The starting design is a nanobody (VHH) modelled against a largely helical face of an HTH gntR-type domain-containing protein from Micrococcales.

Target sequence: MTQTVQRGESLGAQVARVLRQRIVRGELAAGSRITEEALAEEFSVSRGPIRDALVQLSFEKLVEVQRPRGVYIVGLAPDDVDQLYSLRGALEQLALARAMRVEDDDRWAPMAAAVERMGAAADAGDHAAFVAADLEFHSQIYVLADHARLEGAWHQYLPTFAALLEVTINHDEDLHESSGDHVTLMRVMREGTPEAAAEVLAAHLDGARARMLSEISGRG

Starting nanobody: EVQLLESGGGEVQPGGSLRLSCAASGFTLSNYHMSWYRQAPGKQREWVSVIQSSGNTFYAESVKGRFTISRDNAKNTLYLQMSSLRAEDTAVYYCARDEISKGGYLSSSWGQGTLVTVKP

Here is the predicted structure of the unmutated complex.
């Protein structure tokens, strides 16, 4: 019998995405216990995909696996948000510095297209499309950096940041302001100095961090 | 219908100050990210400063600490306060509304510019 690898999102990744969103939204309380059996029943899958999802969420420090007793929700505290954004800041500043070495306009076209999609999503009030385009914009910084290990590190954290952005974007934010922030960042990366671009990126990520911290405190 | 009109340029001695103005019409200035650019003779246009719709400001390294970008929303006007001017600041200054053009290329809407000359 020949084994093949199917392209697309695995069942484990799909379960992880749903659980991650629940945890980030605060719908699963810190310290509460979950079991593989209960999750397998809820998602109508075998326990294999559930274990895969829990391994991934444990790596992201959203759950803690304490076999044989079970899996516990860690949640997302303000210090966790600070650590996630400080790590992303370090990674993305390195990516940005390397990306700015690229002078070929064609290499920048995917990033510009992401900004166009953000603007269109803002006009349409389409939050899901906006989140996808925002993440694509930032992913292109890593692509332009020509640094496979850095891009790999970004991809490990990308699902976490997608979940964070989804939470903050759904609370009546002005999508046009956020779209414009990305136009500014791209303009400065293309036409400004490395120092100015680093400052714009730092402020951009700090704004995202502050909004997520506000969401957590608002759950009060 | 977007129109940007720069003014306030002129000749100044090294160490002097000037305040540039950019009157905007056809749009509400505070809803957009607005920049100043400059182009010295024989050089490419370079970005100088931006004020975001949020009010956050950023500067090119060469002007940080010497230039201040600001706006007056009631007058729909962008400003650049320049101080401690140097000979290398001699350029035509343009205000701009930062945009991405069709097809993904960066573009801006800007006016005809105002000349700043810092005497050697």
């Amino acid at each position: 019998m020949t084994q093949t690898v199917q392209r697309g999102e695995s069942l484990g990744a799909q379960v992880a995405r749903v659980l991650r969103q629940r945890i980030v939204r605060g719908e699963l309380a810190a310290g509460s216990r979950i079991t593989e059996e209960a999750l397998a029943e809820e998602f109508s899958v075998s326990r294999g995909p559930i274990r895969d999802a829990l391994v991934q969420l444990s790596f992201e420090k959203l759950v803690e696996v304490q076999r044989p007793r079970g899996v516990y929700i860690v949640g997302l505290a303000p210090d966790d948000v600070d650590q996630l954004y400080s790590l992303r800041g370090a990674l993305e500043q390195l990516a940005l510095a390397r990306a700015m070495r690229v002078e070929d306009d064609d290499r920048w076209a995917p990033m510009a297209a992401a900004v166009e999609r953000m603007g269109a999503a803002a006009d349409a009030g389409d939050h899901a499309a906006f989140v996808a385009a925002d993440l694509e914009f930032h992913s292109q910084i890593y692509v332009l950096a020509d640094h496979a290990r850095l891009e790999g590190a970004w991809h490990q954290y990308l699902p976490t940041f997608a979940a964070l952005l989804e939470v903050t974007i759904n609370h009546d934010e002005d999508l046009h302001e956020s779209s414009g922030d990305h136009v500014t960042l791209m303009r400065v990366m293309r036409e400004g100095t490395p120092e100015a671009a680093a400052e714009v990126l730092a402020a951009h990520l700090d704004g995202a961090r502050a909004r997520m911290l506000s969401e957590i405190s608002g759950r009060g | 219908e977007v129109q940007l009109l720069e003014s306030g340029g002129g000749e100044v001695q090294p160490g002097g100050s000037l305040r540039l103005s950019c009157a905007a019409s056809g749009f509400t200035l505070s809803n957009y990210h607005m920049s100043w650019y400059r182009q010295a003779p024989g050089k490419q246009r370079e970005w100088v400063s931006v004020i975001q719709s949020s009010g956050n400001t950023f500067y090119a390294e060469s002007v940080k600490g010497r230039f201040t970008i600001s706006r007056d929303n009631a007058k729909n006007t962008l400003y650049l306060q320049m101080s401690s001017l140097r000979a290398e600041d001699t350029a035509v200054y343009y205000c701009a509304r930062d945009e991405i053009s069709k097809g993904g290329y960066l573009s801006s809407s800007w006016g005809q510019g105002t000349l700043v000359t810092v005497k050697p």

Numbering runs sequentially along each chain rather than by an antibody scheme. All structures and binding outcomes here are predictions, with no experiment behind them.

The binder gathers around target R187, offering a salt bridge from D98 and hydrogen bonds from Y37, S108 and the S107 backbone. CDR3 also reaches target E116, while H33 in CDR1 and Q52 in CDR2 hydrogen-bond to target D181. Binder W47, V50 and F58 supply nonpolar contact, and framework K64 pairs with target E199. Each design below modifies the parent sequence, meaning the best one so far.

## Design 1: CDR2 and CDR3 together

With S53->D + F58->W + L106->D, predicted binding is diminished. In the parent sequence, S53 grazes target E177, F58 rests on target E199, V200 and A203, and L106 lies against target M186, R187 and R190. The variant cannot be placed reliably. Added charge or bulk could be responsible, but the effects cannot be separated.

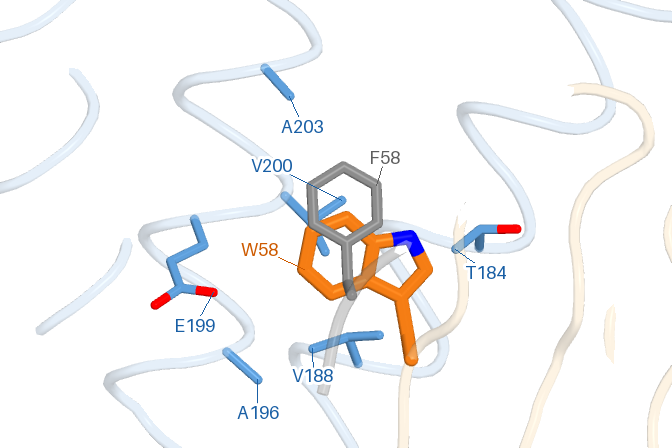
F58->W near target E199, V200 and A203, with the old side chain gray, the new one orange and target residues blue. In every panel, a dashed line is a polar contact in that particular model; the discussion ignores those that don't recur across predictions.

## Design 2: tyrosine in CDR1

The binder is changed by H33->Y, and the prediction is impaired binding. H33 sits against target G180 and hydrogen-bonds to D181 and the backbone of both residues. Tyrosine yields no dependable pose, perhaps because it is too long for so close an approach to the helix.

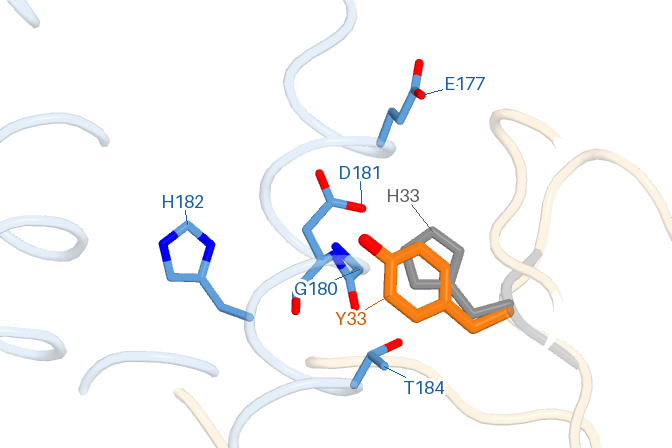
H33->Y laid onto the parent's pose, near target G180, D181 and T184.

## Design 3: removing a hydroxyl

For S53->A, computed binding is about steady, and the parent sequence stays. Serine's faint contact with target E177 disappears, suggesting that its hydroxyl contributes little here.

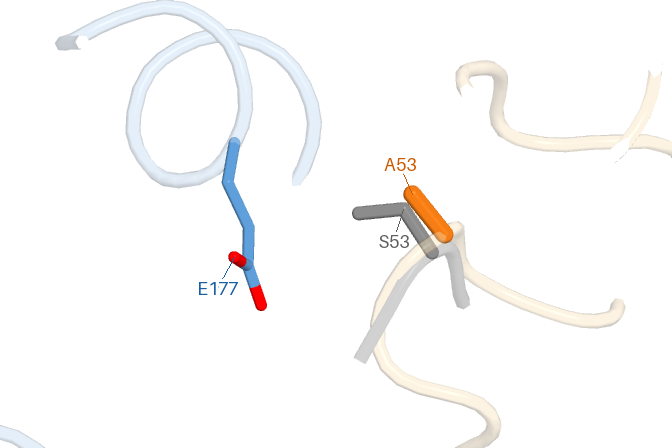
S53->A beside target E177.

## Design 4: three nonpolar replacements

F58->V + D98->F + L106->V is expected to bind more loosely than the parent sequence. No reliable pose emerges. Phenylalanine cannot keep the salt bridge to target R187, and the valines offer less surface to the patches around target V200 and M186. Any of these could matter.

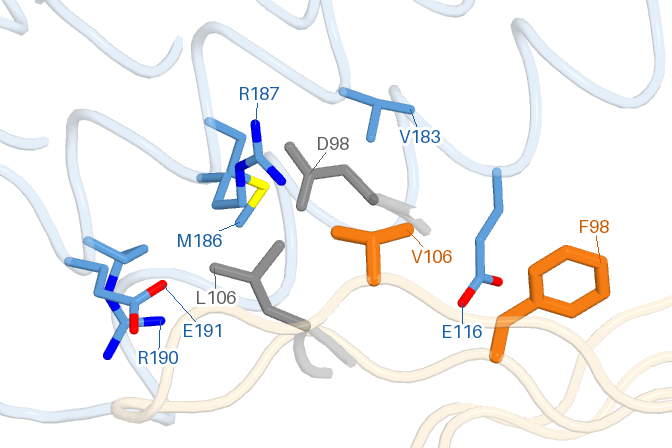
L106->V and D98->F near target M186, R187 and R190.

## Design 5: a longer acid

D98->E diminishes predicted binding. Glutamate keeps the charge that pairs with target R187, yet the binder's placement becomes uncertain. The salt bridge probably depends on aspartate's shorter reach, since several other binder groups crowd the same arginine.

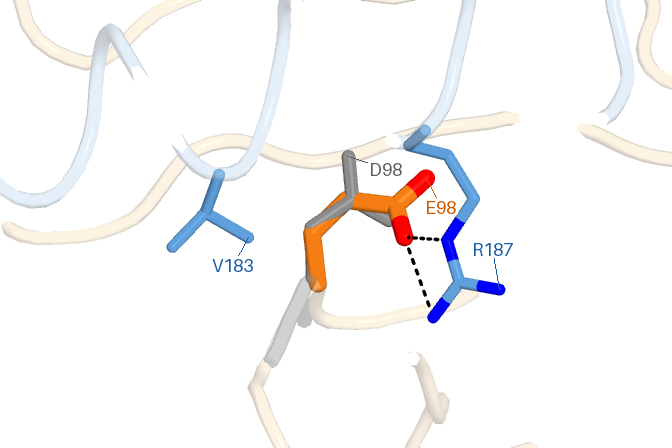
D98->E beside target V183 and R187.

## Design 6: phenylalanine in CDR1

The change is H33->F, and what follows in the model is impaired binding, with no settled pose. Phenylalanine cannot make histidine's hydrogen bonds to target G180 and D181. Together with the tyrosine result, this suggests that the site needs a small polar ring.

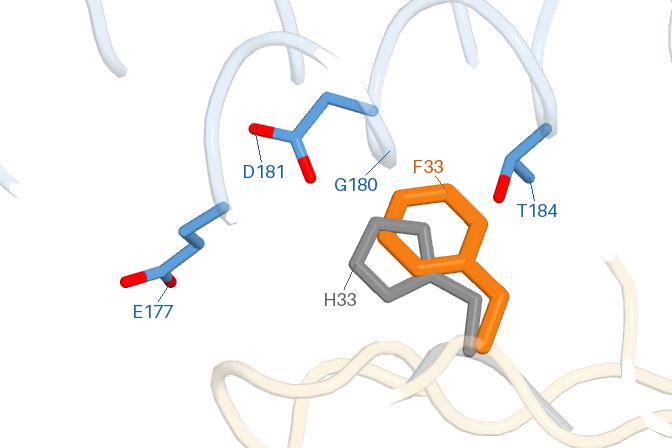
H33->F laid onto the parent's pose, near target G180 and D181.

## Design 7: an acid in CDR2

For S53->D alone, predicted binding is lower and the pose is unresolved. Since alanine is tolerated, losing serine's light contact is an unlikely cause. Repulsion between the new carboxylate and target E177 fits better.

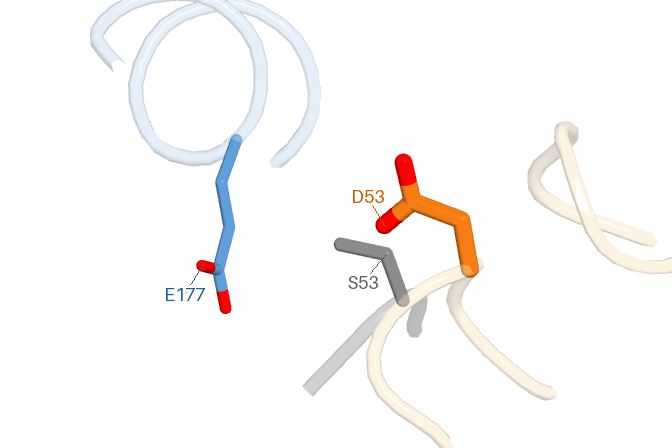
S53->D beside target E177.

## Design 8: removing a ring

Y59->S is predicted to bind more loosely than the parent sequence, and gives no trustworthy pose. Y59 only brushes target A196, so its contacts do not explain the loss. It may help support the nanobody's own structure.

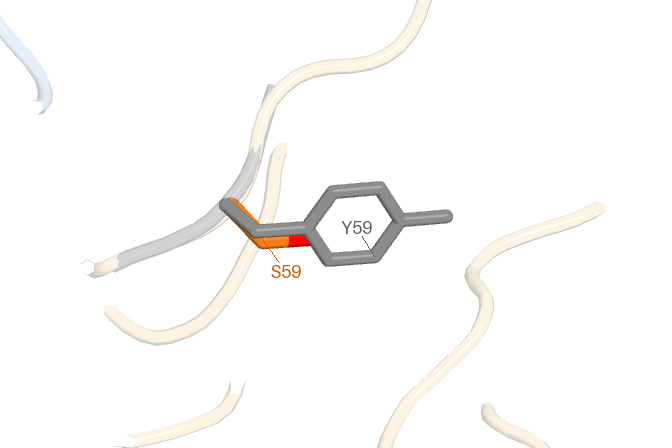
Y59->S laid onto the parent's pose, with no target residue close enough to draw.

## Design 9: an amide late in CDR3

With S108->Q, modelled binding is diminished. Serine hydrogen-bonds to target R187, whereas the glutamine variant has no clear placement. Glutamine can also form hydrogen bonds, so its greater size is the likelier problem.

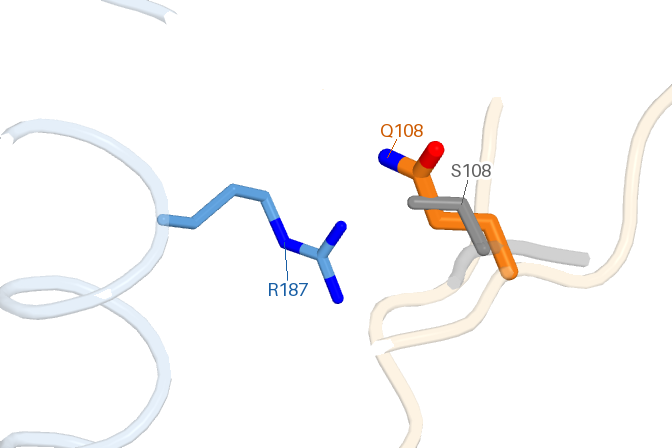
S108->Q beside target R187.

## Design 10: a positive charge in CDR1

The binder is changed by N31->R, and predicted binding is enhanced. Neither residue holds a steady target contact, so direct interactions do not explain the gain. Longer-range attraction to this acidic target is one possibility. R31 joins the parent sequence.

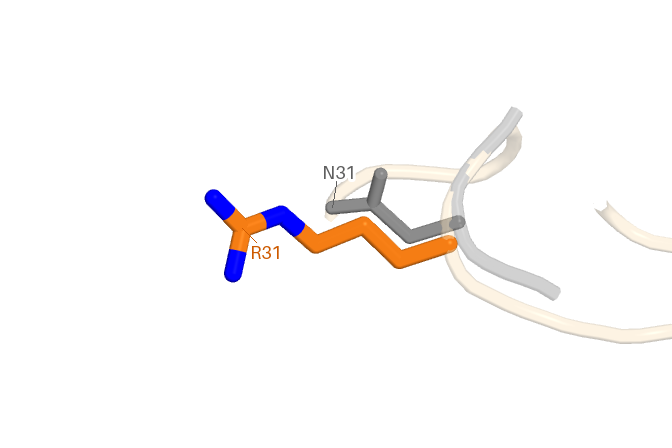
N31->R, with no target residue close enough to draw.

## Design 11: replacing a glycine

For G103->T, computed binding is far lower. G103 hydrogen-bonds through its backbone to target E116, and the variant cannot be positioned reliably. A branched side chain may clash, or prevent a backbone turn that glycine makes easily.

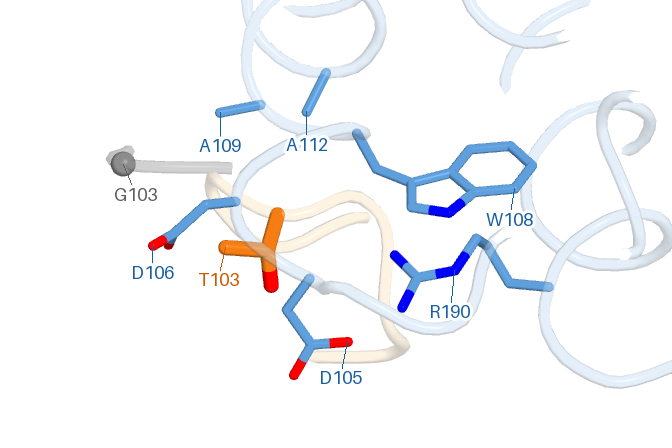
G103->T laid onto the parent's pose, near target W108, A109, A112 and R190.

## Design 12: moving a negative charge and removing a ring

S54->E + F58->V + E99->Q is expected to bind far more loosely than the parent sequence. Beforehand, S54 skims target E177, F58 covers the patch around target V200, and the E99 backbone bonds to target R187. Afterwards the pose is uncertain. Repulsion from E177 and lost aromatic contact are both plausible, but neither is isolated.

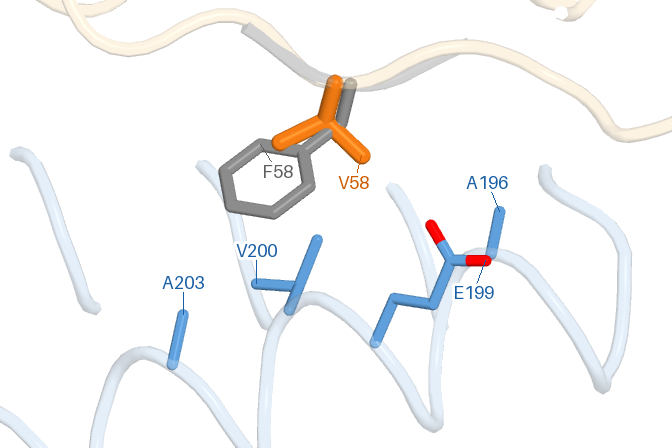
F58->V near target A196, E199, V200 and A203.

## Design 13: three uncharged replacements

S53->T + Y105->I + S108->A enhances predicted binding, and all three changes enter the parent sequence. T53 still grazes target E177, position 105 still has no steady contact, and A108 trades the hydrogen bond to target R187 for a light touch. Elsewhere, binder E61 gains contact with target E195, while binder H33 loses some packing against target D181. These shifts do not clearly explain the gain, though the S108 hydrogen bond is evidently dispensable in this combination.

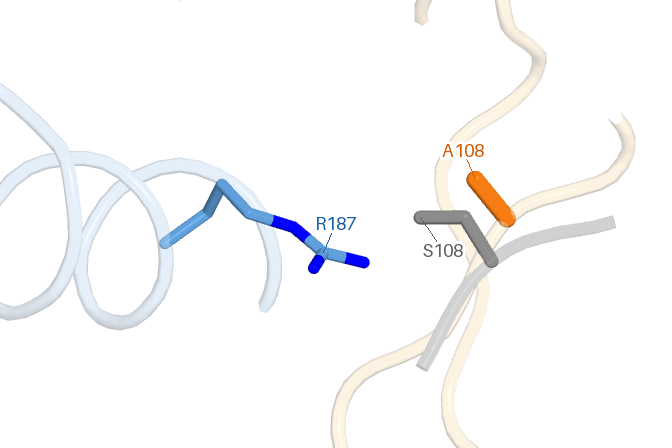
S108->A beside target R187.

## Design 14: one change in each CDR

The binder is changed by H33->V + V50->N + G103->K, and the prediction is severe impairment, without a credible pose. Valine cannot reproduce histidine's hydrogen bonds to target D181, asparagine makes the contact with target T184 polar, and lysine replaces the glycine bonded to target E116. Each change's share is unknown.

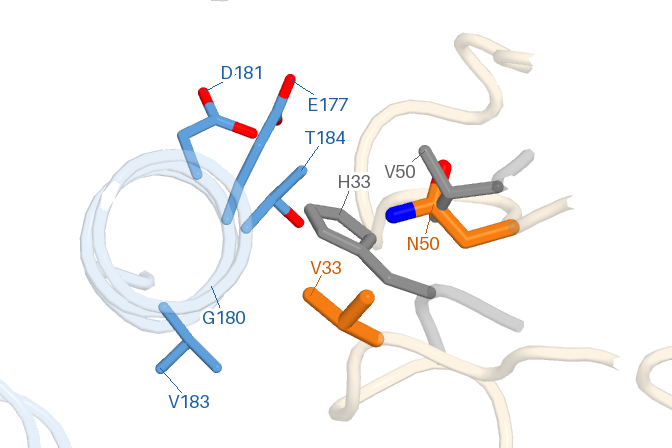
H33->V and V50->N near target G180, D181 and T184.

## Design 15: a flexible side chain in CDR2

For F58->M, predicted binding is far lower, and no dependable pose remains. Methionine is hydrophobic too, so the surface formed by target E199, V200 and A203 seems to need the flat, rigid shape of phenylalanine.

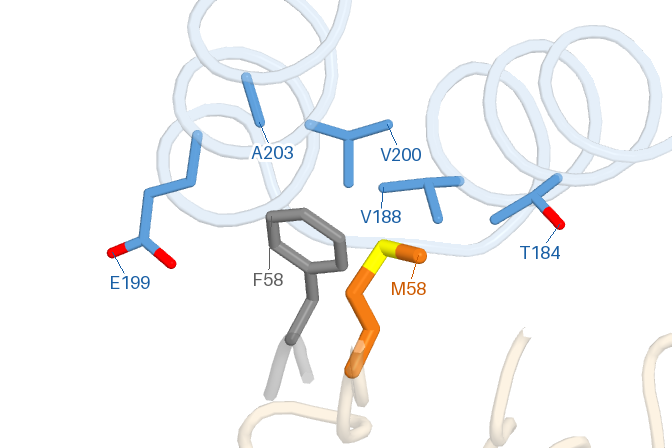
F58->M near target E199, V200 and A203.

## Design 16: acid to aromatic in CDR3

E99->Y is expected to bind far more tightly and becomes the parent sequence. The E99 backbone bond to target R187 gives way to a glancing contact between Y99 and target V183. Binder T53 gains a hydrogen bond to target E177, while binder Q52 loses its bond to target D181. Tyrosine's own contact seems too slight to explain the gain. Removing a negative charge near an acidic surface, or subtly reseating the binder, may matter more.

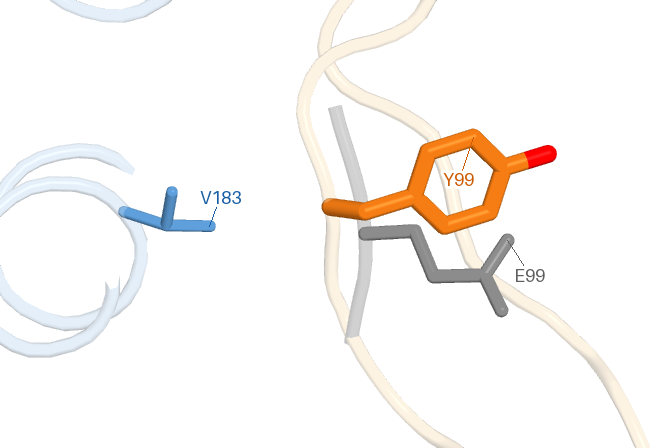
E99->Y beside target V183.

## Design 17: a longer polar side chain

With S101->Q, predicted binding is roughly preserved, and the change is not carried forward. Both residues only brush target E116, suggesting a position at the rim with room to spare.

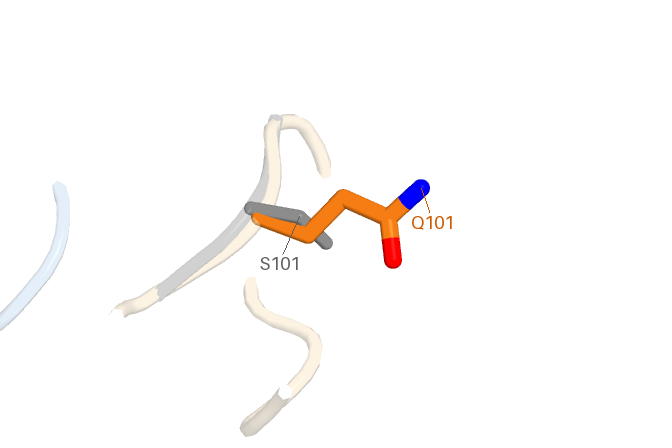
S101->Q, with no target residue close enough to draw.

## What the predictions favor

Design 16 is the best overall, with far better predicted binding than the start and a confidently modelled interface. It carries N31->R + S53->T + E99->Y + Y105->I + S108->A.

Final nanobody: EVQLLESGGGEVQPGGSLRLSCAASGFTLSRYHMSWYRQAPGKQREWVSVIQTSGNTFYAESVKGRFTISRDNAKNTLYLQMSSLRAEDTAVYYCARDYISKGGILSASWGQGTLVTVKP

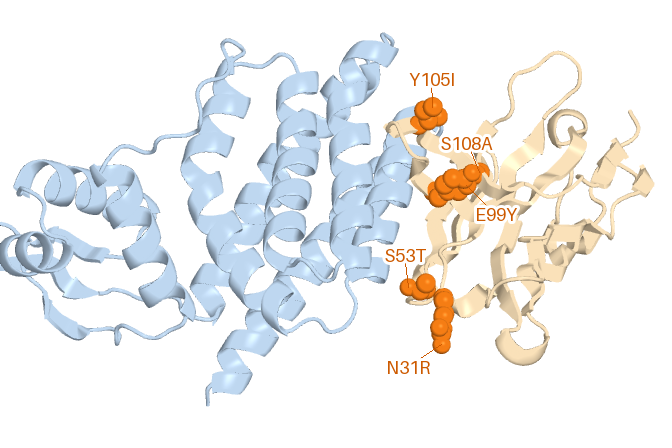
The whole final complex, with the target pale blue, the binder pale orange and side chains that differ from the start as orange spheres.

The predictions favor keeping the core. Target R187 wants the short acid D98, supported by binder Y37 and the S107 backbone. Target G180 and D181 suit the small polar ring of H33, and the patch around target V200 suits the phenyl ring of F58. Glycine is favored at binder 103, whose backbone joins that of G104 in bonding to target E116. Binder W47, V50, I100 and L106 provide nonpolar contact and K64 a salt bridge, though none is tested alone.

The predicted gains come from around that core: arginine at binder 31, tyrosine in place of the acid at 99, and T53, I105 and A108 as a set. In the binder, the predictions argue against an acid at 53 facing target E177, longer side chains at 98 or 108 beside target R187, and trimming Y59 to serine. Even conservative replacements of D98 or F58 are disfavored, so this surface appears to select for shape as well as chemical class.